# Fitting a helical minibinder to ribosomal protein uL10

A glutamate in a loop stood out in this largely hydrophobic site, because it offered its backbone to the binder for hydrogen bonding. It belonged to the target, large ribosomal subunit protein uL10 from the Terrabacteria group.

Target sequence: MKEATLQKKVEQVNEVLEKFQNAGSTIFIDYLGLNVSEITELRKKLHAENCEMKVIKNNILKRAAELAGYEGLEDVFKGPSAVAISEGATNASKVIYDFAKHNDKLVVKAGVVEGKVIPLEDLKVIASLPDKNGMLSMLLSVLQAPIRNLACAIKAVSELEA

Starting binder, 74 residues: SEREETKEVVDKMKNQFKELVSFYRSAGIDTSKIEEIFNKGVEEADKYFEKGQPYLYMFQFYKTLKEVLEELAQ

Modelled complex:
């Protein structure tokens, strides 16, 4: 009985650890203020974006996070936790922050992107940004406007002085 | 590969930054502040690249470029 219980916990930790290591992002949330209907809607919205939402006991989560090398999450494992897990870097956070816009009882406790625990302020920004391919396009276009604006100003000035 | 594609795009963006600096200097504008911002951003971003974290690599450049634009607007 006690040996079989320990074996089951080890299997659960290893299952969660594998999910963390294969995830592009993992978002830890406090769902305690949500009713059953709201939790069901959040889970449905996450599933529609190829994310999964799991309620996992804190002792399993904490052990899996330690094995994954996530630091600074000690306070996350106090109180009930759910995780949204996705292969993508942005899709889980987008759904969660969009849901939180309309329901202030949903609280984001922490976020991990590409295996790094990141500040919540950065996670919120990531939730508003495009996916990887959109980011590549944006990086190439950002500096074109300042160059164009300066070129126009120089031409306008040179026409006045000439 | 994905890593090589991301690196190629970032290298193109770095060249765009050099072009911007050169253009601003030729107009008599001091570029030392935006160069400091960009160089710090590159140093931070390279840590993500070395760890194989391409989204965070790009996100660091997003933050860096936003800071450069804010500096230019002042």
């Amino acid at each position: 009985m006690k040996e079989a219980t320990l074996q089951k916990k080890v299997e659960q930790v290893n299952e969660v650890l594998e999910k963390f290591q294969n995830a592009g992002s993992t978002i830890f949330i406090d769902y305690l203020g949500l009713n059953v209907s709201e939790i069901t809607e959040l889970r449905k919205k996450l599933h529609a974006e190829n994310c999964e939402m799991k309620v996992i006991k804190n002792n399993i989560l904490k052990r899996a996070a330690e094995l994954a090398g996530y630091e600074g999450l000690e306070d996350v494992f106090k109180g009930p936790s759910a995780v949204a897990i996705s292969e993508g870097a942005t899709n889980a956070s987008k759904v969660i922050y969009d849901f939180a816009k309309h329901n202030d009882k949903l609280v984001v406790k922490a976020g991990v992107v590409e295996g790094k625990v990141i500040p919540l302020e950065d996670l919120k920004v990531i939730a508003s940004l495009p996916d990887k391919n959109g980011m590549l396009s944006m990086l190439l276009s950002v500096l074109q406007a300042p160059i164009r604006n300066l070129a126009c100003a120089i031409k306008a000035v040179s026409e006045l002085e000439a | 590969s994905e890593r090589e594609e991301t690196k190629e795009v970032v290298d193109k963006m770095k060249n765009q930054f050099k072009e911007l600096v050169s253009f601003y200097r030729s107009a008599g504008i001091d570029t030392s502040k935006i160069e400091e911002i960009f160089n710090k951003g590159v140093e931070e971003a390279d840590k993500y690249f070395e760890k194989g974290q391409p989204y965070l690599y790009m996100f660091q450049f997003y933050k860096t470029l936003k800071e450069v634009l804010e500096e230019l607007a002042q």

The binder's third helix began beside that glutamate, Glu114, and continued over the target's helices. The binder's first helix followed the target from Lys132 to Ala151, while its second touched the target's Lys116. All structures and outcomes here were computed, and none was checked by experiment.

## 1. F59Y

The edit F59Y was predicted to impair binding relative to the starting design. In the binder's third helix, Phe59 lay against the target's Asp122, Val125, Ile126 and Leu129. Tyrosine kept these neighbours and added a hydrogen bond to Asp122, which may not have repaid the cost of putting a hydroxyl in mostly nonpolar surroundings.

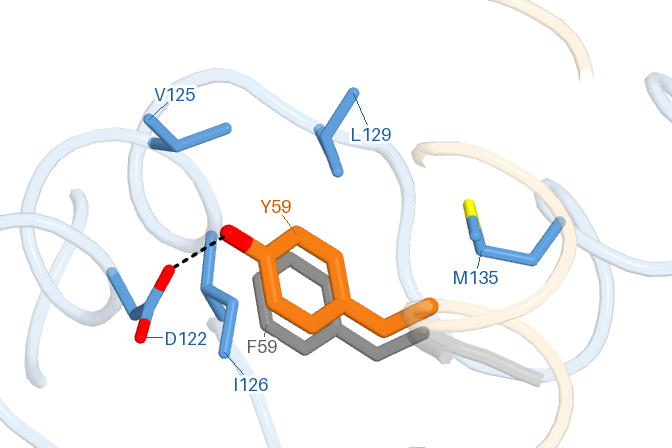
F59Y, with the old side chain gray, the new one orange, and target residues including Asp122, Val125 and Ile126 blue. The close-ups each come from a single predicted structure, whose polar contacts are dashed; the text counts only contacts that most of the models share.

## 2. Y24W/Q53N

The candidate Y24W/Q53N ranked far worse than the start. On the binder's first helix, Tyr24 had touched the target's Leu150, whereas tryptophan met Ile147. In a binder loop, asparagine stayed against the target's Glu114 but lacked glutamine's hydrogen bond to its backbone, perhaps being too short. Either edit could have caused the drop.

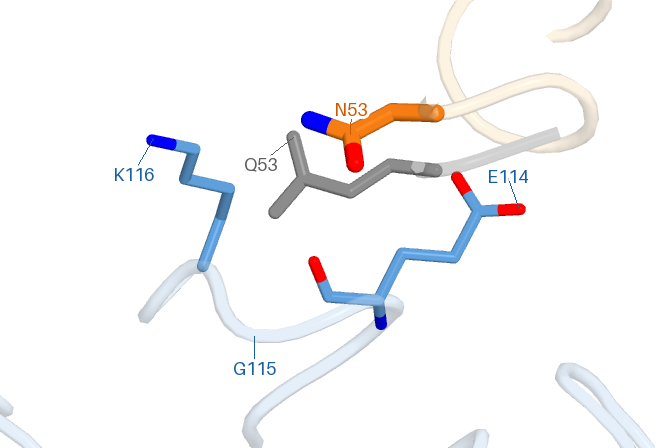
Q53N beside the target's Glu114, Gly115 and Lys116.

## 3. Y48L/L69Y

With Y48L/L69Y, the design was predicted to bind worse. Leucine on the binder's second helix hardly reached the target's Lys116, where Tyr48 had rested. On the third helix, binder position 69 traded the target's Val142 and Pro146 for Ala151, Ile154 and Lys155. The effects of the two edits could not be separated.

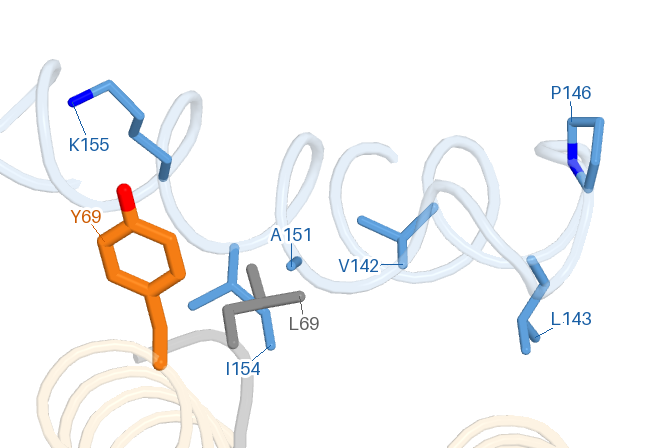
L69Y with the target's Val142, Pro146, Ala151, Ile154 and Lys155.

## 4. F59I

By the score, F59I was inferior to the start. Isoleucine kept most of the ring's partners but exchanged the target's Leu129 for Met135. Nearby, the binder's Tyr55 lost its contact with the target's Ile126 and its hydrogen bond to the Pro130 backbone. Hydrophobicity alone seemed insufficient at position 59, where shape probably mattered too.

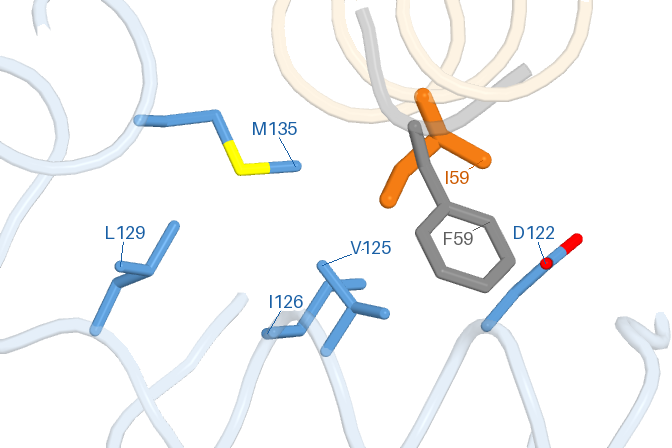
F59I among the target's Val125, Ile126, Leu129 and Met135.

## 5. F59N/F61Y

Together, F59N/F61Y were predicted to diminish binding greatly. The binder's small, polar Asn59 only grazed the target's Ile126, Leu129 and Met135. On the same helix, Tyr61 scarcely met the target's Leu139, which Phe61 had covered. Lost nonpolar packing was a likely cause, though neither edit was tested alone.

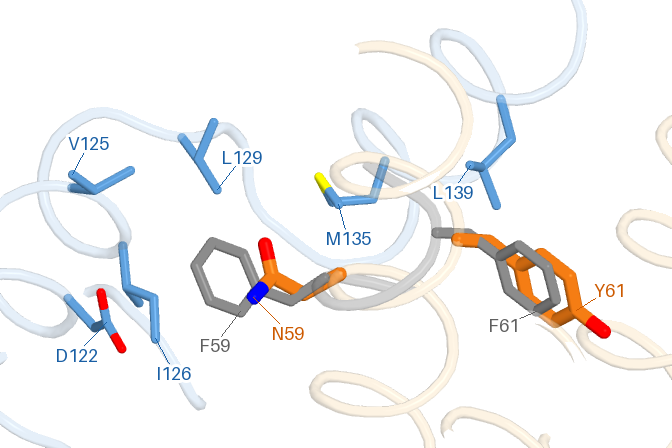
F59N/F61Y facing the target's Ile126, Leu129, Met135 and Leu139.

## 6. L56R/Y62L

The pair L56R/Y62L ranked far worse, leaving the start as the best design so far. On the binder's third helix, Leu56 had lain against the target's Val113 and Lys116, and the binder's Tyr62 against Leu129 and Met138. The candidate could not be placed reliably on the target, so there were no new contacts to explain the result.

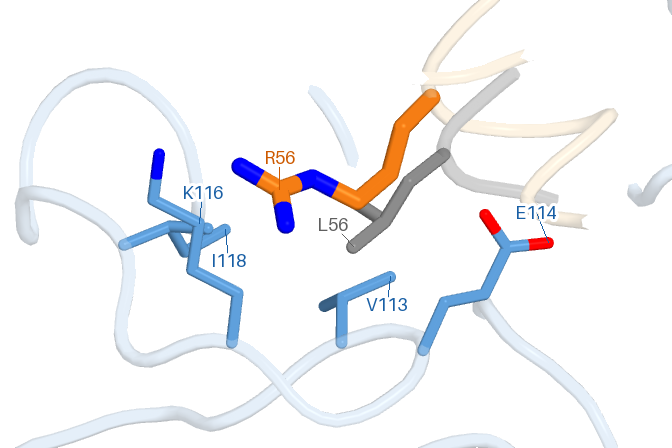
L56R with the target's Val113, Glu114, Lys116 and Ile118.

## 7. M13V/P54L

The combination M13V/P54L was predicted to improve binding. On the binder's first helix, valine settled against the target's Leu139 and Leu140, which methionine had only brushed. At the start of the third helix, leucine made a backbone hydrogen bond to the target's Glu114, where proline, which has no amide hydrogen, had simply rested. Either edit might have supplied the gain, and both were carried forward.

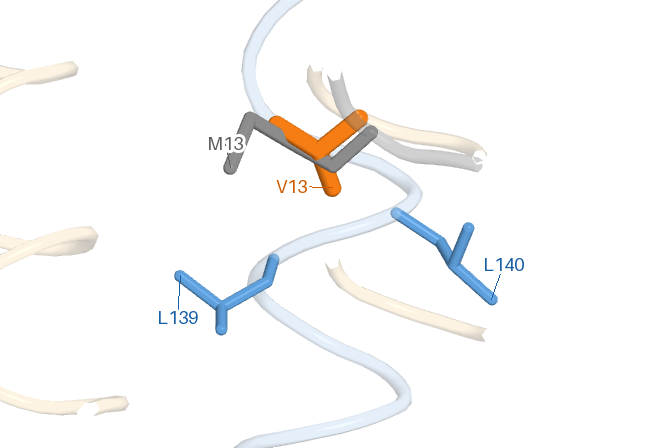
M13V opposite the target's Leu139 and Leu140.

## 8. F23Y

Against this new best design so far, F23Y ranked about the same. Phe23, on the binder's first helix, touched the target's Leu150 and Ala151, while tyrosine touched Ile147 and Leu150. The exchange appeared even, and the edit was not kept.

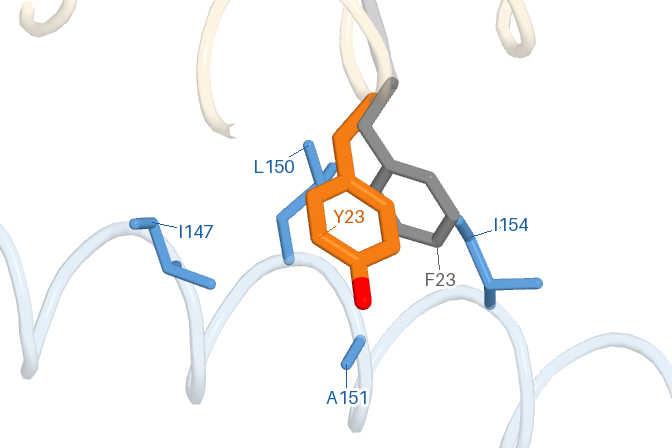
F23Y near the target's Ile147, Leu150 and Ala151.

## 9. F23L

At the same position, F23L was superior by the score. Leucine lay against the target's Ile147 and Leu150 and gave up Ala151. Tyrosine had reached the same partners without benefit, so the gain may have come from how a smaller aliphatic side chain fitted between them. The edit joined M13V/P54L in the best design so far.

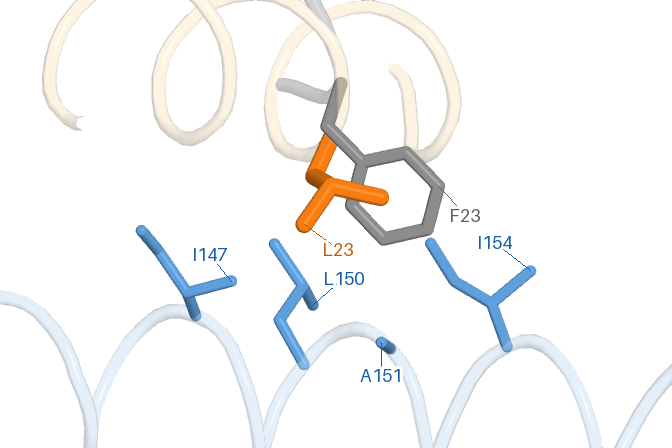
F23L alongside the target's Ile147, Leu150 and Ala151.

## 10. L23I/M58W

Adding L23I/M58W was predicted to impair binding severely. Isoleucine retained the target's Ile147 and Leu150. On the binder's third helix, tryptophan kept methionine's contacts with the target's Met135, Leu136 and Leu139 but lost Lys132. The binder's Thr6, Val13 and Tyr55 also lost interactions, suggesting that the bulky ring disturbed the fit, although L23I could have contributed.

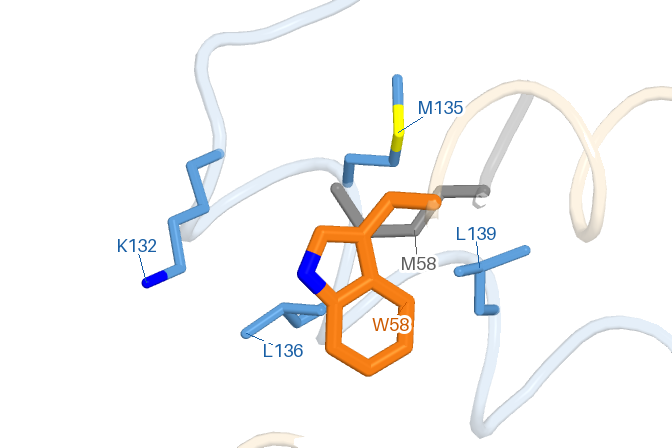
M58W amid the target's Lys132, Met135, Leu136 and Leu139.

## 11. Q16F/L56M

The candidate Q16F/L56M was far inferior by the score. Gln16, on the binder's first helix, had hydrogen-bonded to the backbone of the target's Leu140 and touched Leu143 and Ile147. Phenylalanine, whose ring cannot make that bond, met the target's Arg148 instead. The binder's Met56 kept the backbone bond to the target's Glu114 but lost Lys116. Both changes were plausible costs.

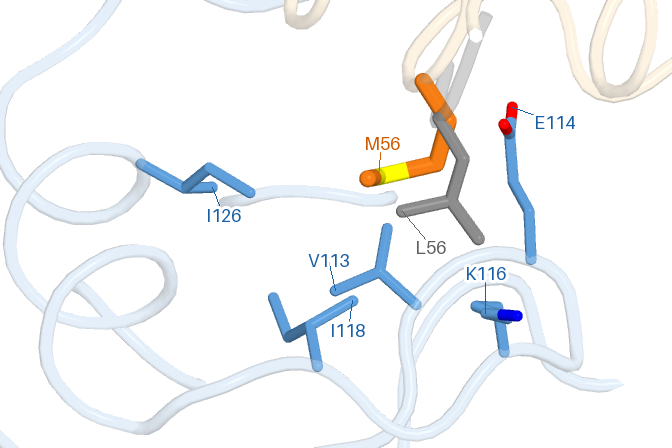
L56M beside the target's Val113, Glu114 and Lys116.

## 12. Y24E

With Y24E, the binder was predicted to bind worse. Glutamate still reached the target's Leu150, but the binder's Val13 lost touch with the target's Leu140. A charged group probably suited this nonpolar neighbour less than tyrosine did.

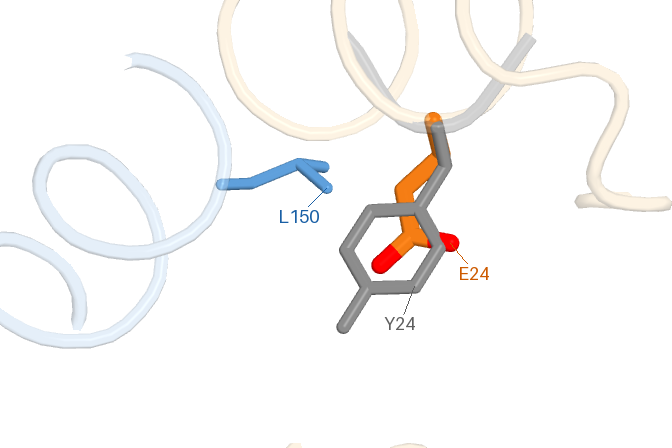
Y24E next to the target's Leu150.

## 13. S1D

The edit S1D left predicted binding essentially unchanged and was not retained. Neither serine nor aspartate at the binder's amino terminus made lasting contact with the target, which was consistent with the lack of effect.

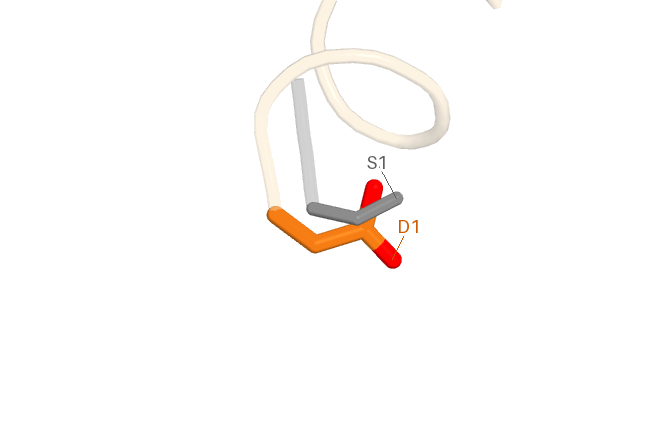
S1D, with no target residue near enough to be drawn.

## 14. E19Y/L56G

Compared with the best design so far, E19Y/L56G ranked worse. On the binder's first helix, tyrosine touched the target's Ile147 as glutamate had. Glycine preserved the backbone bond to the target's Glu114 but had no side chain to lay against Val113 and Lys116. That loss offered a possible explanation, though L56G was not tested separately.

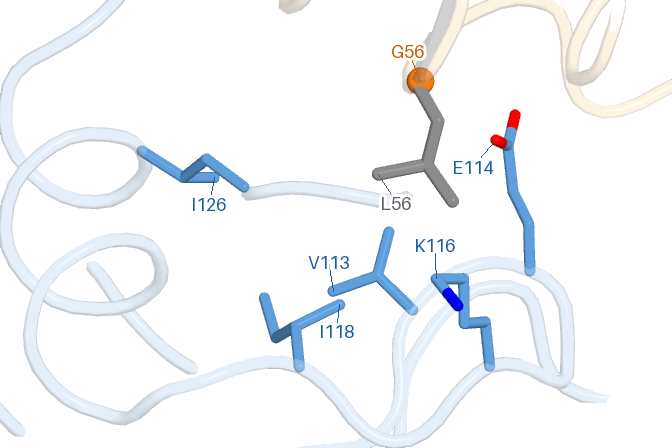
L56G by the target's Val113, Glu114 and Lys116.

## 15. V9Y

By the score, V9Y was about level with the best design so far. Both side chains reached from the binder's first helix to the target's Leu136 and Leu140. The position seemed to have room for a ring without rewarding it, and valine stayed.

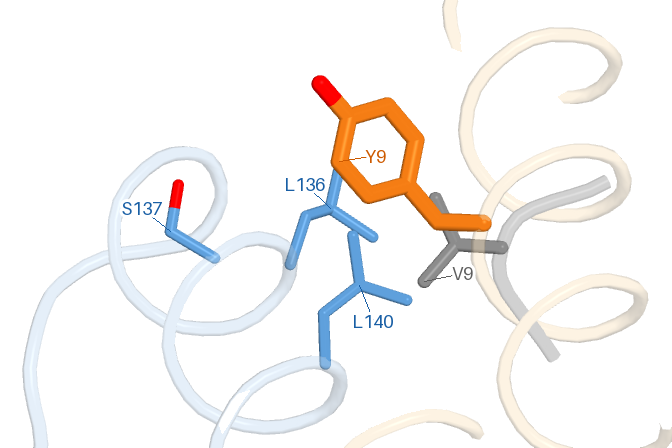
V9Y opposite the target's Leu136, Ser137 and Leu140.

## 16. F61M/L65M

The pair F61M/L65M made little difference to predicted binding and was not adopted. On the binder's third helix, Met61 largely withdrew from the target's Leu139. The binder's Met65 picked up that leucine while keeping the target's Val142 and Leu143, so one edit may have offset the other.

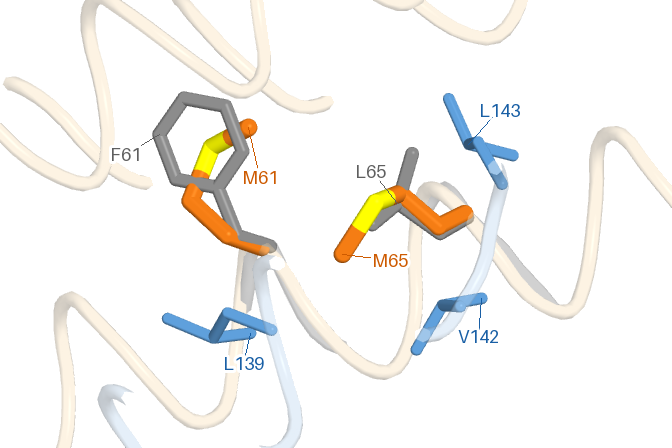
F61M/L65M with the target's Leu139, Val142 and Leu143.

## 17. S26I

The candidate S26I ranked about the same. Late in the binder's first helix, isoleucine rested on the target's Ile154, which serine had only skimmed. Extra contact at this edge of the site apparently added little, and serine remained.

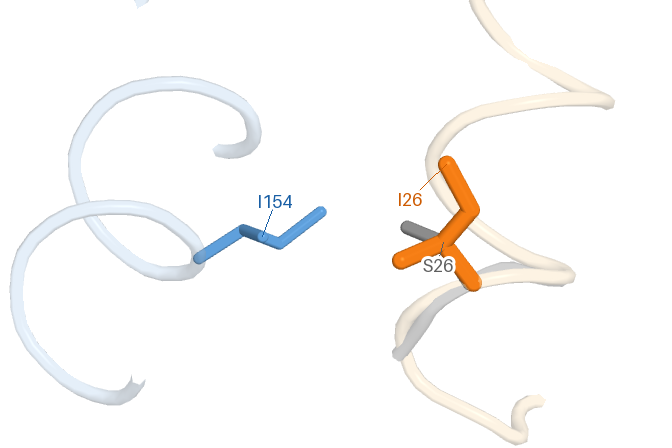
S26I near the target's Ile154.

## 18. L69I

The edit L69I was predicted neither to boost nor to diminish binding appreciably. Isoleucine kept the target's Val142 and added Pro146, a contact that the binder's Leu69 had made in the starting design but no longer did. The two isomers seemed interchangeable here, and leucine was kept.

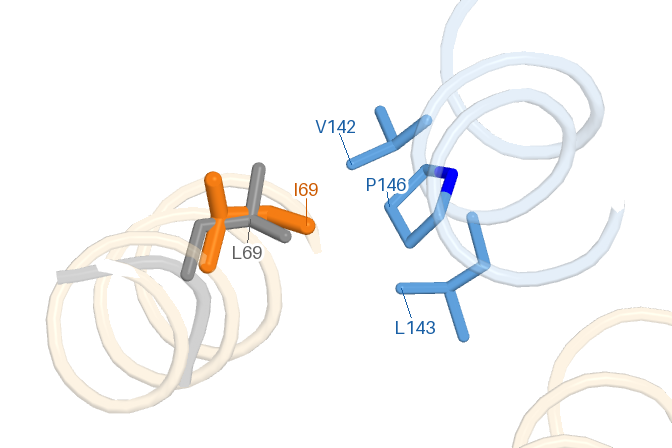
L69I facing the target's Val142, Leu143 and Pro146.

## 19. Y48E

With Y48E, the design was predicted to bind about as well as before. The binder's Tyr48 had both leaned on the target's Lys116 and hydrogen-bonded to it, while glutamate formed a salt bridge. One polar interaction apparently stood in for the other, and the edit was not carried forward.

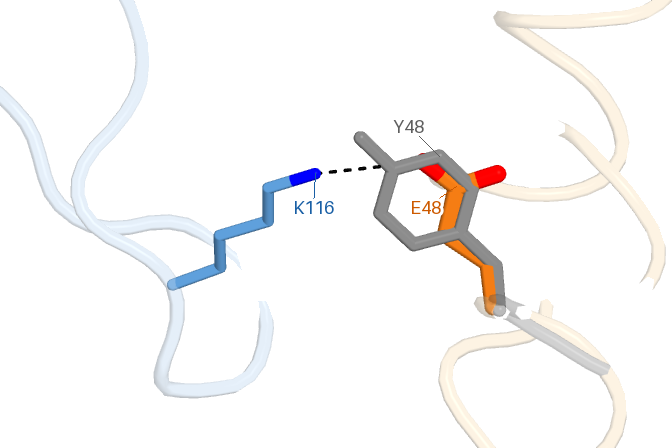
Y48E beside the target's Lys116.

## What the target favored

The best design overall carried M13V/F23L/P54L. It ranked far better than the start, and its interface was predicted with confidence.

Final binder: SEREETKEVVDKVKNQFKELVSLYRSAGIDTSKIEEIFNKGVEEADKYFEKGQLYLYMFQFYKTLKEVLEELAQ

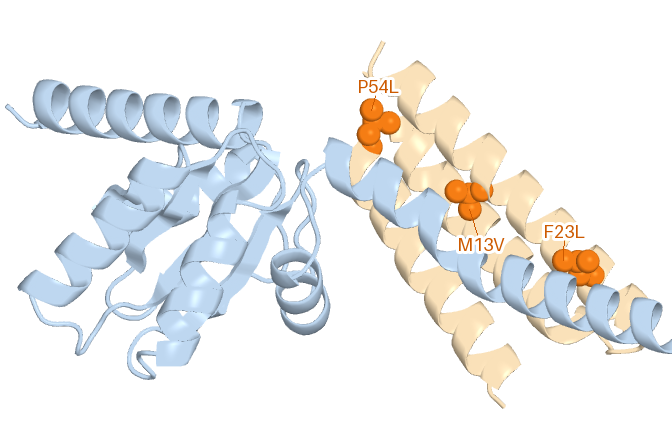
The final complex, with the target pale blue, the binder pale orange, and side chains that differ from the start as orange spheres.

On the binder's third helix, the predictions favored backbone hydrogen bonds from Leu54, Tyr55 and Leu56 to the target's Glu114, joined by a bond from the binder's adjacent Gln53. The binder's Tyr55, Leu56, Met58, Phe59 and Tyr62 covered the neighbouring surface. The evidence was clearest at position 59, where phenylalanine outranked both tyrosine and isoleucine.

Along the binder's first helix, the predictions favored compact aliphatic side chains against the target's strip from Leu139 to Leu150. These were the binder's Leu23 and Val13, the latter tested only with P54L. Tyrosine was preferred to glutamate at binder position 24, and the binder's Gln16 supplied a hydrogen bond to the target's backbone. On the second helix, position 48 accepted tyrosine or glutamate as a partner for the target's Lys116.

The predictions disfavored every candidate that replaced the binder's Gln16, Gln53, Leu56 or Met58, although each also carried another edit. Added bulk at binder positions 9 and 26 earned no clear benefit. Overall, they favored well-fitted nonpolar side chains with the hydrogen bonds to the target's backbone left intact.